# Editing a nanobody against a clostridial nuclease

The target was a nuclease from Clostridia.

Target sequence: MKDIPLESNIQKDILKYLKSRNDCWFFKAHSGSSYSSKGTPDIIGHYRGLFVGFEVKRPKVGVLSDLQANTIRKINTTGGRAYIVTSVEEVKEILENVG

Starting nanobody, numbered sequentially along the chain: QVQLVESGGGLVQAGASLRLSCAASGSIDSGLIYRMGWYRQAPGKQRELVAAIKGSTGSTNYADSVKGRFTISRDRAKNMVYLQMNSLKPEDTAVYYCNFLWWTTSGLEESWGQGTQVTVSS

This is the structural model for those sequences.
């Protein structure tokens, strides 16, 4: 049994969960677009009107780029919420506690 | 480098309360903290987890021996973590250590505090 899922599989699970809810709208931010901001979290959208970004990392082996860290800081200091998550369970817990 | 400083330890009688605090210093963004926690080590014993709180979710986890008596909490803006210890027992006597895990370019990095002594007399 694999102990460490691929990041893309974690992202798919998170998006499936978010699409099952009626109080949010999220999409996968495309990497490599000339218009995308570098360091943008993998999944962005809103939860009940609050801007939320989820940066997805594989548990144990994930690493964070400087661009990702800076973007997370900027979102969190300007009224949004950006989170680093390793599973859909963490996303569920976050949405229960977003205030 | 992130440095952790614990405070709030001391000598108390059984049944009393203490509140431990841990401050993180250095250039760590609160959004990068994965987990904050408290461990303890009694003389002659191995260090054991007491309580942890996840940075992003706020979800908590407690050792069975402290459930219902201890409460972990945090101040995200100040990178502080607290342990409220109620109904203290002599078996809670230990050095209590603060522990942070945070995301870096090298993965999750771990830091430990120097520890604060808690002594509970019967």
């Amino acid at each position: 049994m694999k102990d460490i899922p691929l990041e893309s599989n974690i992202q798919k699970d998170i998006l499936k969960y978010l699409k099952s809810r009626n109080d949010c709208w999220f999409f996968k931010a495309h990497s490599g677009s000339s218009y995308s901001s570098k360091g943008t979290p993998d999944i962005i959208g809103h939860y009940r009107g609050l801007f939320v970004g989820f940066e997805v990392k594989r548990p144990k082996v994930g690493v964070l780029s400087d661009l990702q860290a800076n973007t997370i800081r900027k979102i969190n200091t300007t009224g949004g919420r950006a989170y680093i998550v390793t599973s859909v369970e963490e996303v569920k817990e976050i949405l229960e506690n977003v205030g | 480098q992130v440095q952790l400083v614990e405070s709030g330890g001391g000598l108390v009688q059984a049944g009393a309360s203490l509140r431990l605090s841990c401050a993180a210093s250095g250039s760590i963004d609160s959004g990068l903290i994965y987990r904050m926690g408290w461990y303890r080590q009694a003389p002659g014993k191995q260090r054991e987890l007491v309580a942890a709180i996840k940075g992003s979710t706020g979800s908590t986890n407690y050792a069975d021996s402290v459930k219902g008596r201890f409460t972990i909490s945090r101040d995200r803006a100040k990178n502080m973590v607290y342990l409220q210890m109620n109904s203290l027992k002599p078996e809670d006597t230990a050095v209590y250590y603060c522990n942070f895990l945070w995301w870096t370019t090298s993965g999750l990095e771990e830091s430990w505090g120097q520890g604060t002594q808690v002594t509970v007399s019967s």

All structures and binding effects described here were computed, and would need experiments to confirm them.

## Step 1: Ser56Gly and Ser59Lys

Two CDR2 serines changed, one losing its side chain and the other gaining a positive charge. The starting binder could not be placed reliably on the target, so their contacts were unknown. The pair was predicted to be neutral for binding. The placement stayed uncertain, and the starting design remained the parent sequence.

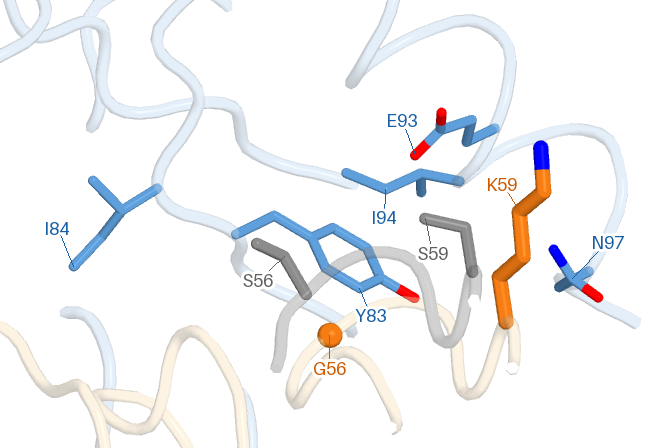
Ser56Gly and Ser59Lys near target Tyr83, Ile84 and Glu93, with old side chains in gray, new ones in orange and target residues in blue. Throughout, dashed lines are the polar contacts of just the one model drawn; the text goes by what most predictions agree on, which may be fewer bonds.

## Step 2: Thr57Tyr

Thr57Tyr put a large aromatic ring at a CDR2 position with no known partners. It likely made the binder neither tighter nor looser than the parent sequence. No dependable binding mode emerged, and the edit was dropped.

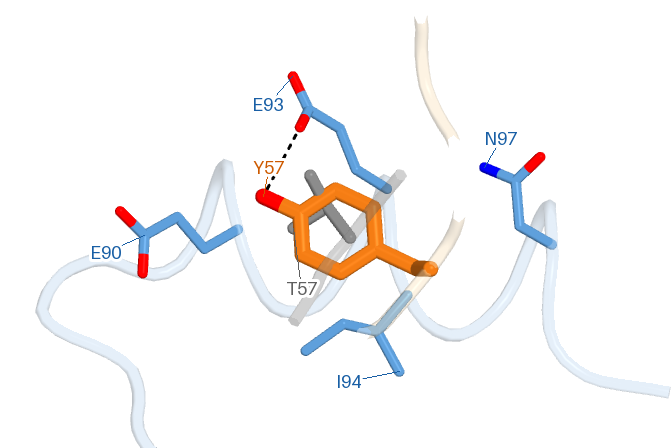
Thr57Tyr with target Glu90, Glu93, Ile94 and Asn97.

## Step 3: Thr57Asn, Thr105Glu and Gly107Val

An amide entered CDR2, while an acid and a branched side chain entered CDR3, all at positions without assigned contacts. With these edits, the binder was expected to bind less readily than the parent sequence. The complex remained too uncertain to suggest a cause, and none was kept.

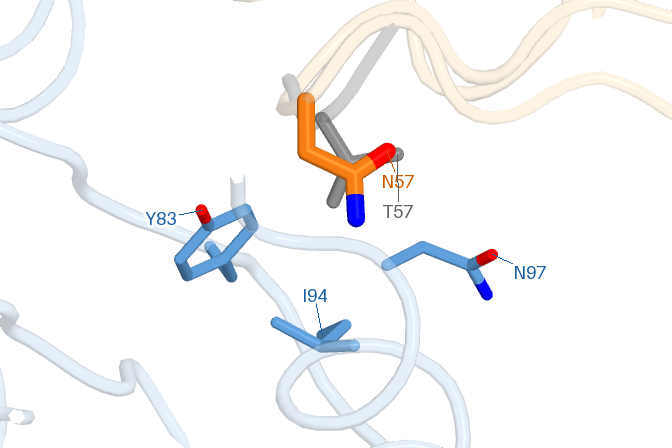
Thr57Asn near target Tyr83, Ile94 and Asn97, with the old binder superimposed on the new pose.

## Step 4: Leu32Glu

Leu32Glu replaced a hydrophobic CDR1 residue, its partners still unknown, with an acid. The edit was likely detrimental to binding, and leucine stayed. No contacts could be trusted, although a carboxylate would be costly to bury if this position faced a nonpolar surface.

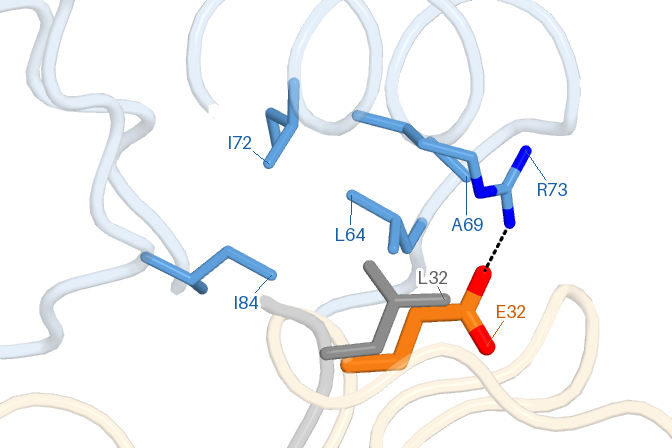
Leu32Glu with target Leu64, Ala69, Ile72 and Arg73.

## Step 5: Thr57Met

Thr57 of CDR2, still without defined contacts, became a long, flexible methionine. This likely made the binder looser than the parent sequence, and it was discarded. The unsettled model did not explain why tyrosine had been tolerated here and methionine was not.

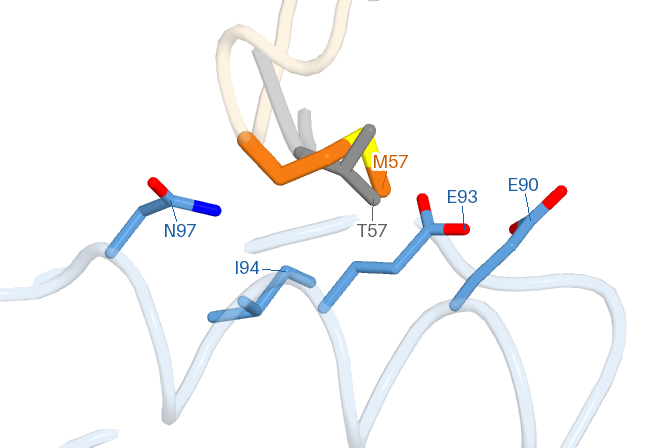
Thr57Met with target Glu90, Glu93, Ile94 and Asn97.

## Step 6: Lys54Ser

Lys54Ser shortened a CDR2 side chain of unknown role and removed its charge. The binder was now predicted to bind less readily, so lysine was retained. A lost attraction to an acidic patch on the target was plausible, but there was no reliable structure to show it.

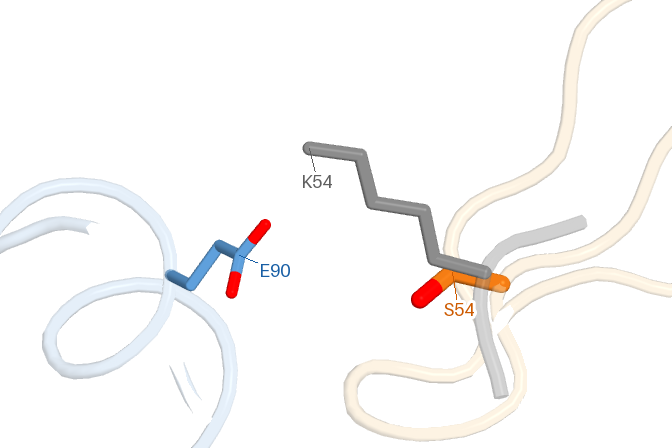
Lys54Ser beside target Glu90.

## Step 7: Gly31Tyr

Gly31Tyr added a phenol ring to CDR1 where there had been no side chain and no assignable contact. Relative to the parent sequence, it was likely beneficial for binding, and it was carried forward.

The binder now took up a well-defined position, with Tyr31 lying against Asn76 and Thr77 on a target helix. The broad ring probably supplied a packing surface that glycine lacked. Replacing glycine may also have restricted the loop's motion.

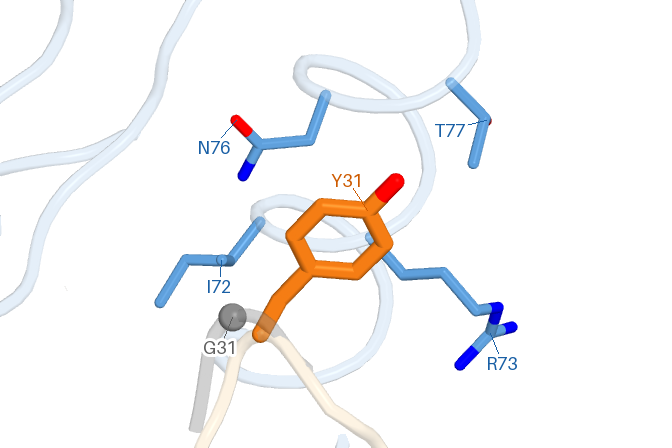
Gly31Tyr with target Ile72, Arg73, Asn76 and Thr77.

## Step 8: Trp103Ile and Ser106Lys

Both edits lay in CDR3. Trp103 had nestled among target Lys57, Gly62, Leu64, Ile84 and Thr86, whereas Ser106 only grazed target Val63. The pair likely made the binder much looser than the parent sequence and was rejected.

The defined binding mode disappeared. Isoleucine probably could not span the surface covered by the indole, although the added lysine may have shared the blame.

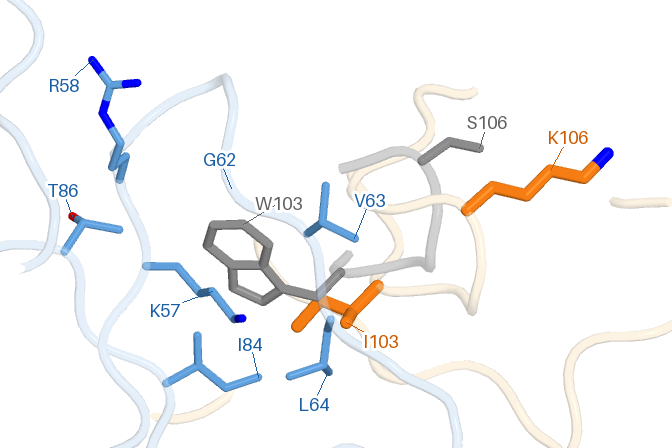
Trp103Ile and Ser106Lys with target Lys57, Gly62, Val63, Leu64, Ile84 and Thr86.

## Step 9: Tyr31Leu and Ser56Lys

Tyr31 of CDR1, which rested on target Asn76 and Thr77, became leucine. Ser56 of CDR2, which touched target Tyr83, became lysine. The resulting binder was expected to bind far less readily, and the parent sequence stood.

The variant could not be positioned reliably. Loss of the ring, crowding by a long charged side chain beside the target strand, or both could have been responsible.

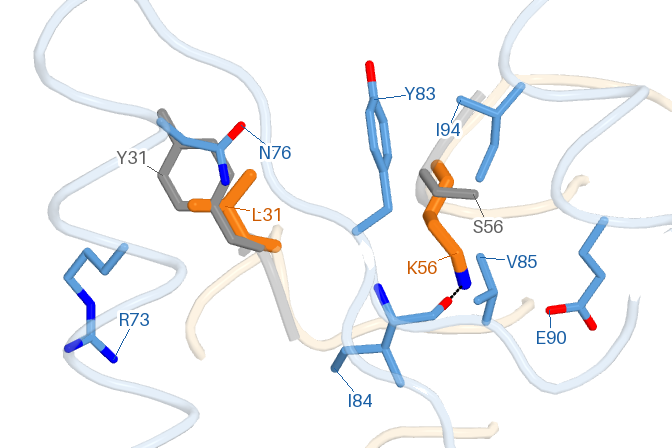
Ser56Lys and Tyr31Leu with target Arg73, Asn76, Tyr83 and Glu90.

## Step 10: Asp29Pro, Tyr31Arg and Thr57Asp

In CDR1, Asp29 had formed a salt bridge with target Arg73, and Tyr31 had covered target Asn76 and Thr77. In CDR2, Thr57 had leaned on target Glu93 and Ile94. Replacing them with proline, arginine and aspartate was likely very detrimental to binding, and the edits were set aside.

Again no clear binding mode survived. Charge offered a possible reason: the edits removed an ion pair, put a cation near target Arg73 and put an anion near target Glu93. These effects could not be separated.

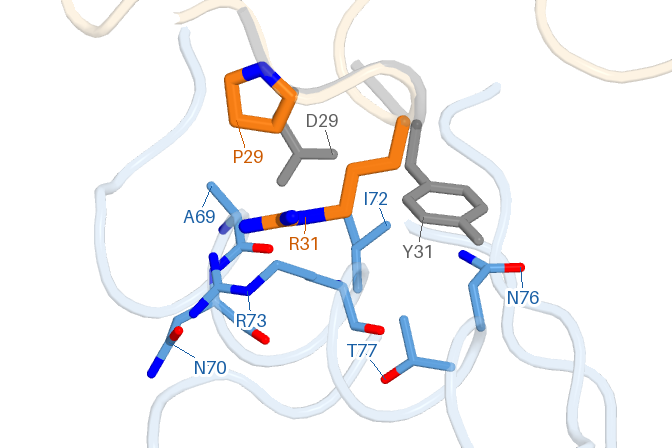
Tyr31Arg and Asp29Pro near target Arg73, Asn76 and Thr77, with the variant superimposed on the earlier design's pose.

## Step 11: Ser56Asn

Ser56Asn exchanged the CDR2 hydroxyl beside target Tyr83 for a longer amide. It likely made the binder tighter, and the variant became the parent sequence.

Asn56 hydrogen-bonded to the backbone of target Ile84 and to target Glu90. Nearby, binder Lys54 moved its salt bridge from target Glu93 to Glu90, while binder Thr57 gained packing against Glu90 and a hydrogen bond to Glu93. The amide apparently had the reach and polarity to engage the main chain of the target strand.

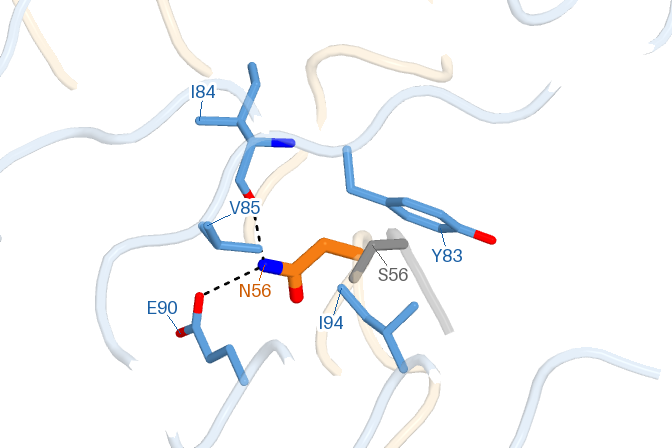
Ser56Asn with target Tyr83, Ile84, Val85 and Glu90.

## Step 12: Asn56Val and Thr104Ser

Valine replaced Asn56, the CDR2 partner of target Ile84 and Glu90. Serine replaced Thr104 of CDR3, whose backbone had hydrogen-bonded to that of target Leu64. So edited, the binder was predicted to bind far less readily than the parent sequence, and neither edit was kept.

Val56 lay against target Tyr83 and Ile94 without the hydrogen bonds, and Ser104 only brushed Leu64. Binder Lys54 returned to target Glu93, and binder Thr57 lost its packing on target Glu90 and a backbone hydrogen bond to target Asn97. Losses in either loop could have mattered.

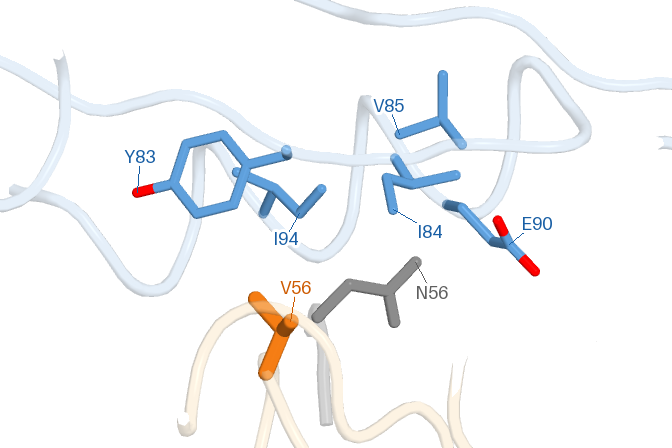
Asn56Val with target Tyr83, Ile84, Glu90 and Ile94.

## Step 13: Tyr34Lys and Glu109Thr

Tyr34 of CDR1 had hydrogen-bonded to target Glu90, while Glu109 of CDR3 had no persistent partner. Changing them to lysine and threonine was likely beneficial for binding, and both edits entered the parent sequence.

Lys34 formed a salt bridge with target Glu90, and binder Lys54 shifted to target Glu93. Binder Asn56 and Thr57 let go of Glu90, with Asn56 settling against target Tyr83 and Ile94. Giving each glutamate its own lysine was a plausible source of the gain. Thr109 made no lasting contact, but removing a negative charge may also have helped.

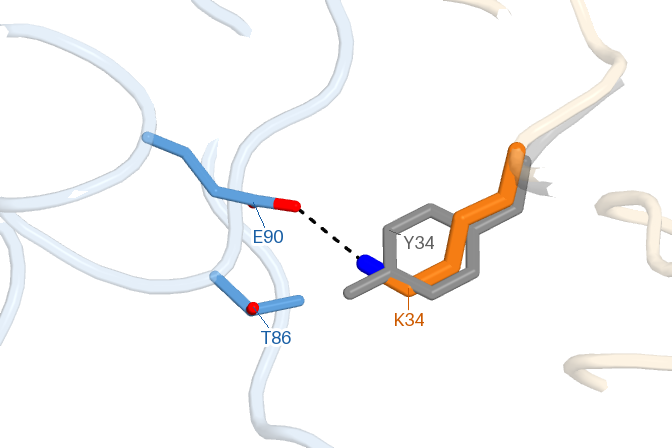
Tyr34Lys with target Thr86 and Glu90.

## Step 14: Ser59Ala, Thr104Val and Gly107Asn

Ser59 of CDR2 had hydrogen-bonded to target Glu93. In CDR3, Thr104 had paired with the backbone of target Leu64, and Gly107 had skimmed target Gly62 and Val63. The three edits likely made the binder looser than the parent sequence and were dropped.

Ala59 and Val104 lost those hydrogen bonds, Asn107 added nothing, and binder Thr105 left target Ser65. Valine resembles threonine in shape, so the hydroxyl at position 104 may have helped set the loop's conformation, though this was not tested alone.

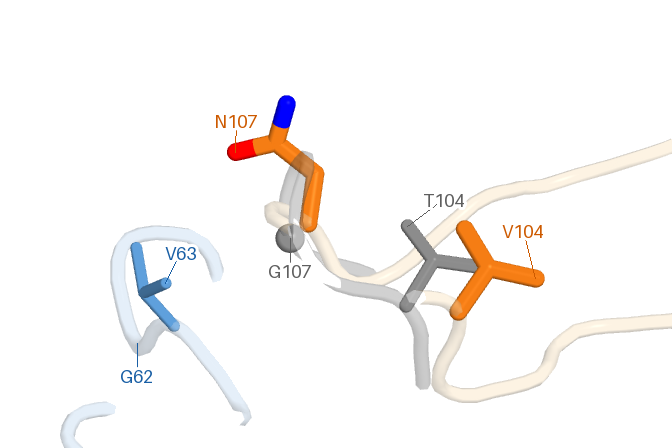
Gly107Asn and Thr104Val with target Gly62 and Val63.

## Step 15: Asn56Leu

Asn56 of CDR2 had packed against target Tyr83 and Ile94 while bonding to the backbone of target Ile84. With leucine in its place, the binder was expected to bind far less readily, and asparagine stayed.

Leu56 kept only the Tyr83 contact, and binder Leu32 drew away from target Ile72. Leucine has roughly the outline of asparagine, but its side chain cannot form hydrogen bonds. This single edit therefore suggested that the amide mattered more than bulk, in keeping with the valine variant.

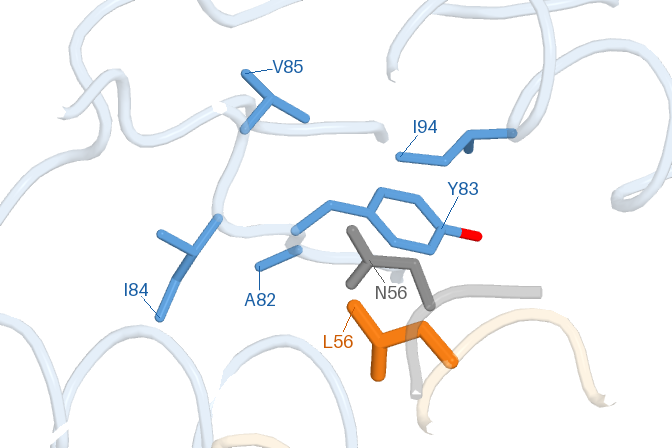
Asn56Leu with target Tyr83, Ile84, Val85 and Ile94.

## Step 16: Thr104Ile, Thr105Arg and Gly107Ala

Three CDR3 residues were enlarged. Thr104 had bonded to the backbone of target Leu64, Thr105 had rested on target Ser65, and Gly107 had lightly touched target Gly62 and Val63. The combination was likely detrimental to binding, and the parent sequence was retained.

None of the new residues held a steady contact. Binder Ser106 took over the backbone bond to Leu64, while binder Trp103 lost target Thr86 and binder Leu32 lost target Ile72. The bulkier loop appeared to have slipped along the target, disturbing packing elsewhere.

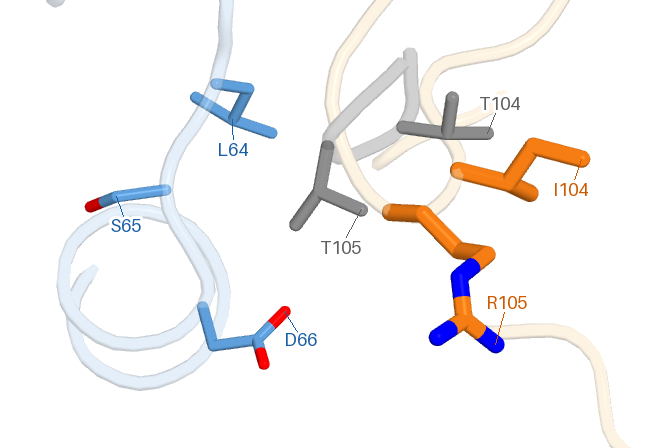
Thr105Arg and Thr104Ile with target Leu64, Ser65 and Asp66.

## Step 17: Ser59Asn, Trp102Ile and Thr105Asn

Ser59 of CDR2 had bonded to target Glu93. In CDR3, Trp102 had no stable target contact, and Thr105 lay against target Ser65. Together, the edits likely made the binder tighter than the parent sequence, and all were kept.

Asn105 made a main-chain hydrogen bond with the backbone of target Leu64 and also bonded to target Asp66. Asn59 gave up Glu93 and merely brushed target Asn97, while Ile102 remained without a steady partner. The new bonds at position 105 were the most evident explanation, although no variant isolated that edit.

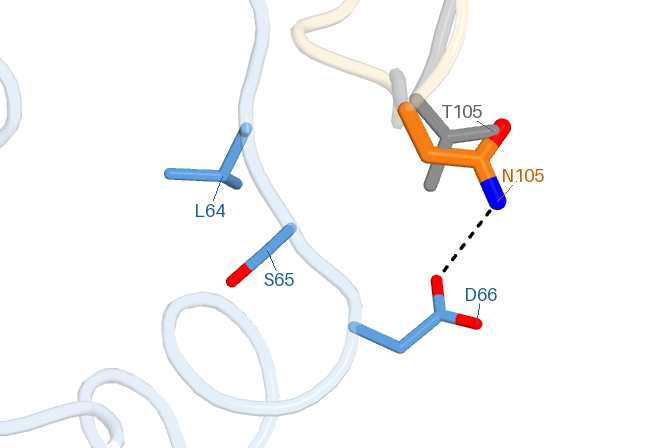
Thr105Asn with target Leu64, Ser65 and Asp66.

## The resulting design

The best design came from step 17 and was predicted to bind far better than the starting nanobody. It carried Gly31Tyr, Tyr34Lys, Ser56Asn, Ser59Asn, Trp102Ile, Thr105Asn and Glu109Thr.

Final sequence: QVQLVESGGGLVQAGASLRLSCAASGSIDSYLIKRMGWYRQAPGKQRELVAAIKGNTGNTNYADSVKGRFTISRDRAKNMVYLQMNSLKPEDTAVYYCNFLIWTNSGLTESWGQGTQVTVSS

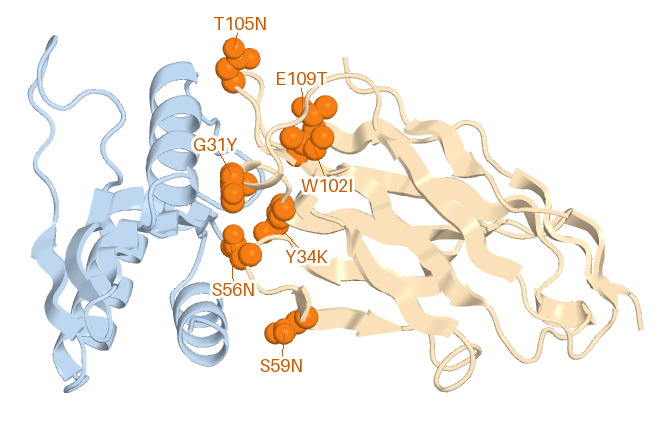
The whole final complex, with the target in pale blue, the binder in pale orange and side chains that differ from the start as orange spheres.

## What this target wants from a binder

Against the target helix bearing Ala69 to Thr77, the predictions favored an aromatic residue at binder position 31 and a nonpolar one at 32. Tyr31 covered target Asn76 and Thr77, Leu32 met target Leu64, Ala69 and Ile72, and binder Asp29 lay beside target Arg73.

At the acidic helix, they favored lysines at binder positions 34 and 54, paired with target Glu90 and Glu93, with binder Thr57 packed alongside. The best-supported preference was for asparagine at binder position 56, where a compact amide reached the backbone of target Ile84.

In CDR3, they favored a large aromatic anchor, Trp103, followed by the small polar Thr104 and Asn105, whose backbones paired with that of target Leu64. This evidence came from combined edits. Position seemed to matter more than residue type, since the neighboring Trp102 could be replaced.

The predictions argued against a hydrophobic side chain at binder position 56, an acid at 32, methionine at 57 and loss of the lysine at 54. With less certainty about individual edits, they also disfavored removing the rings at 31 or 103, and replacing Thr104, whose backbone bond vanished in every variant that changed it.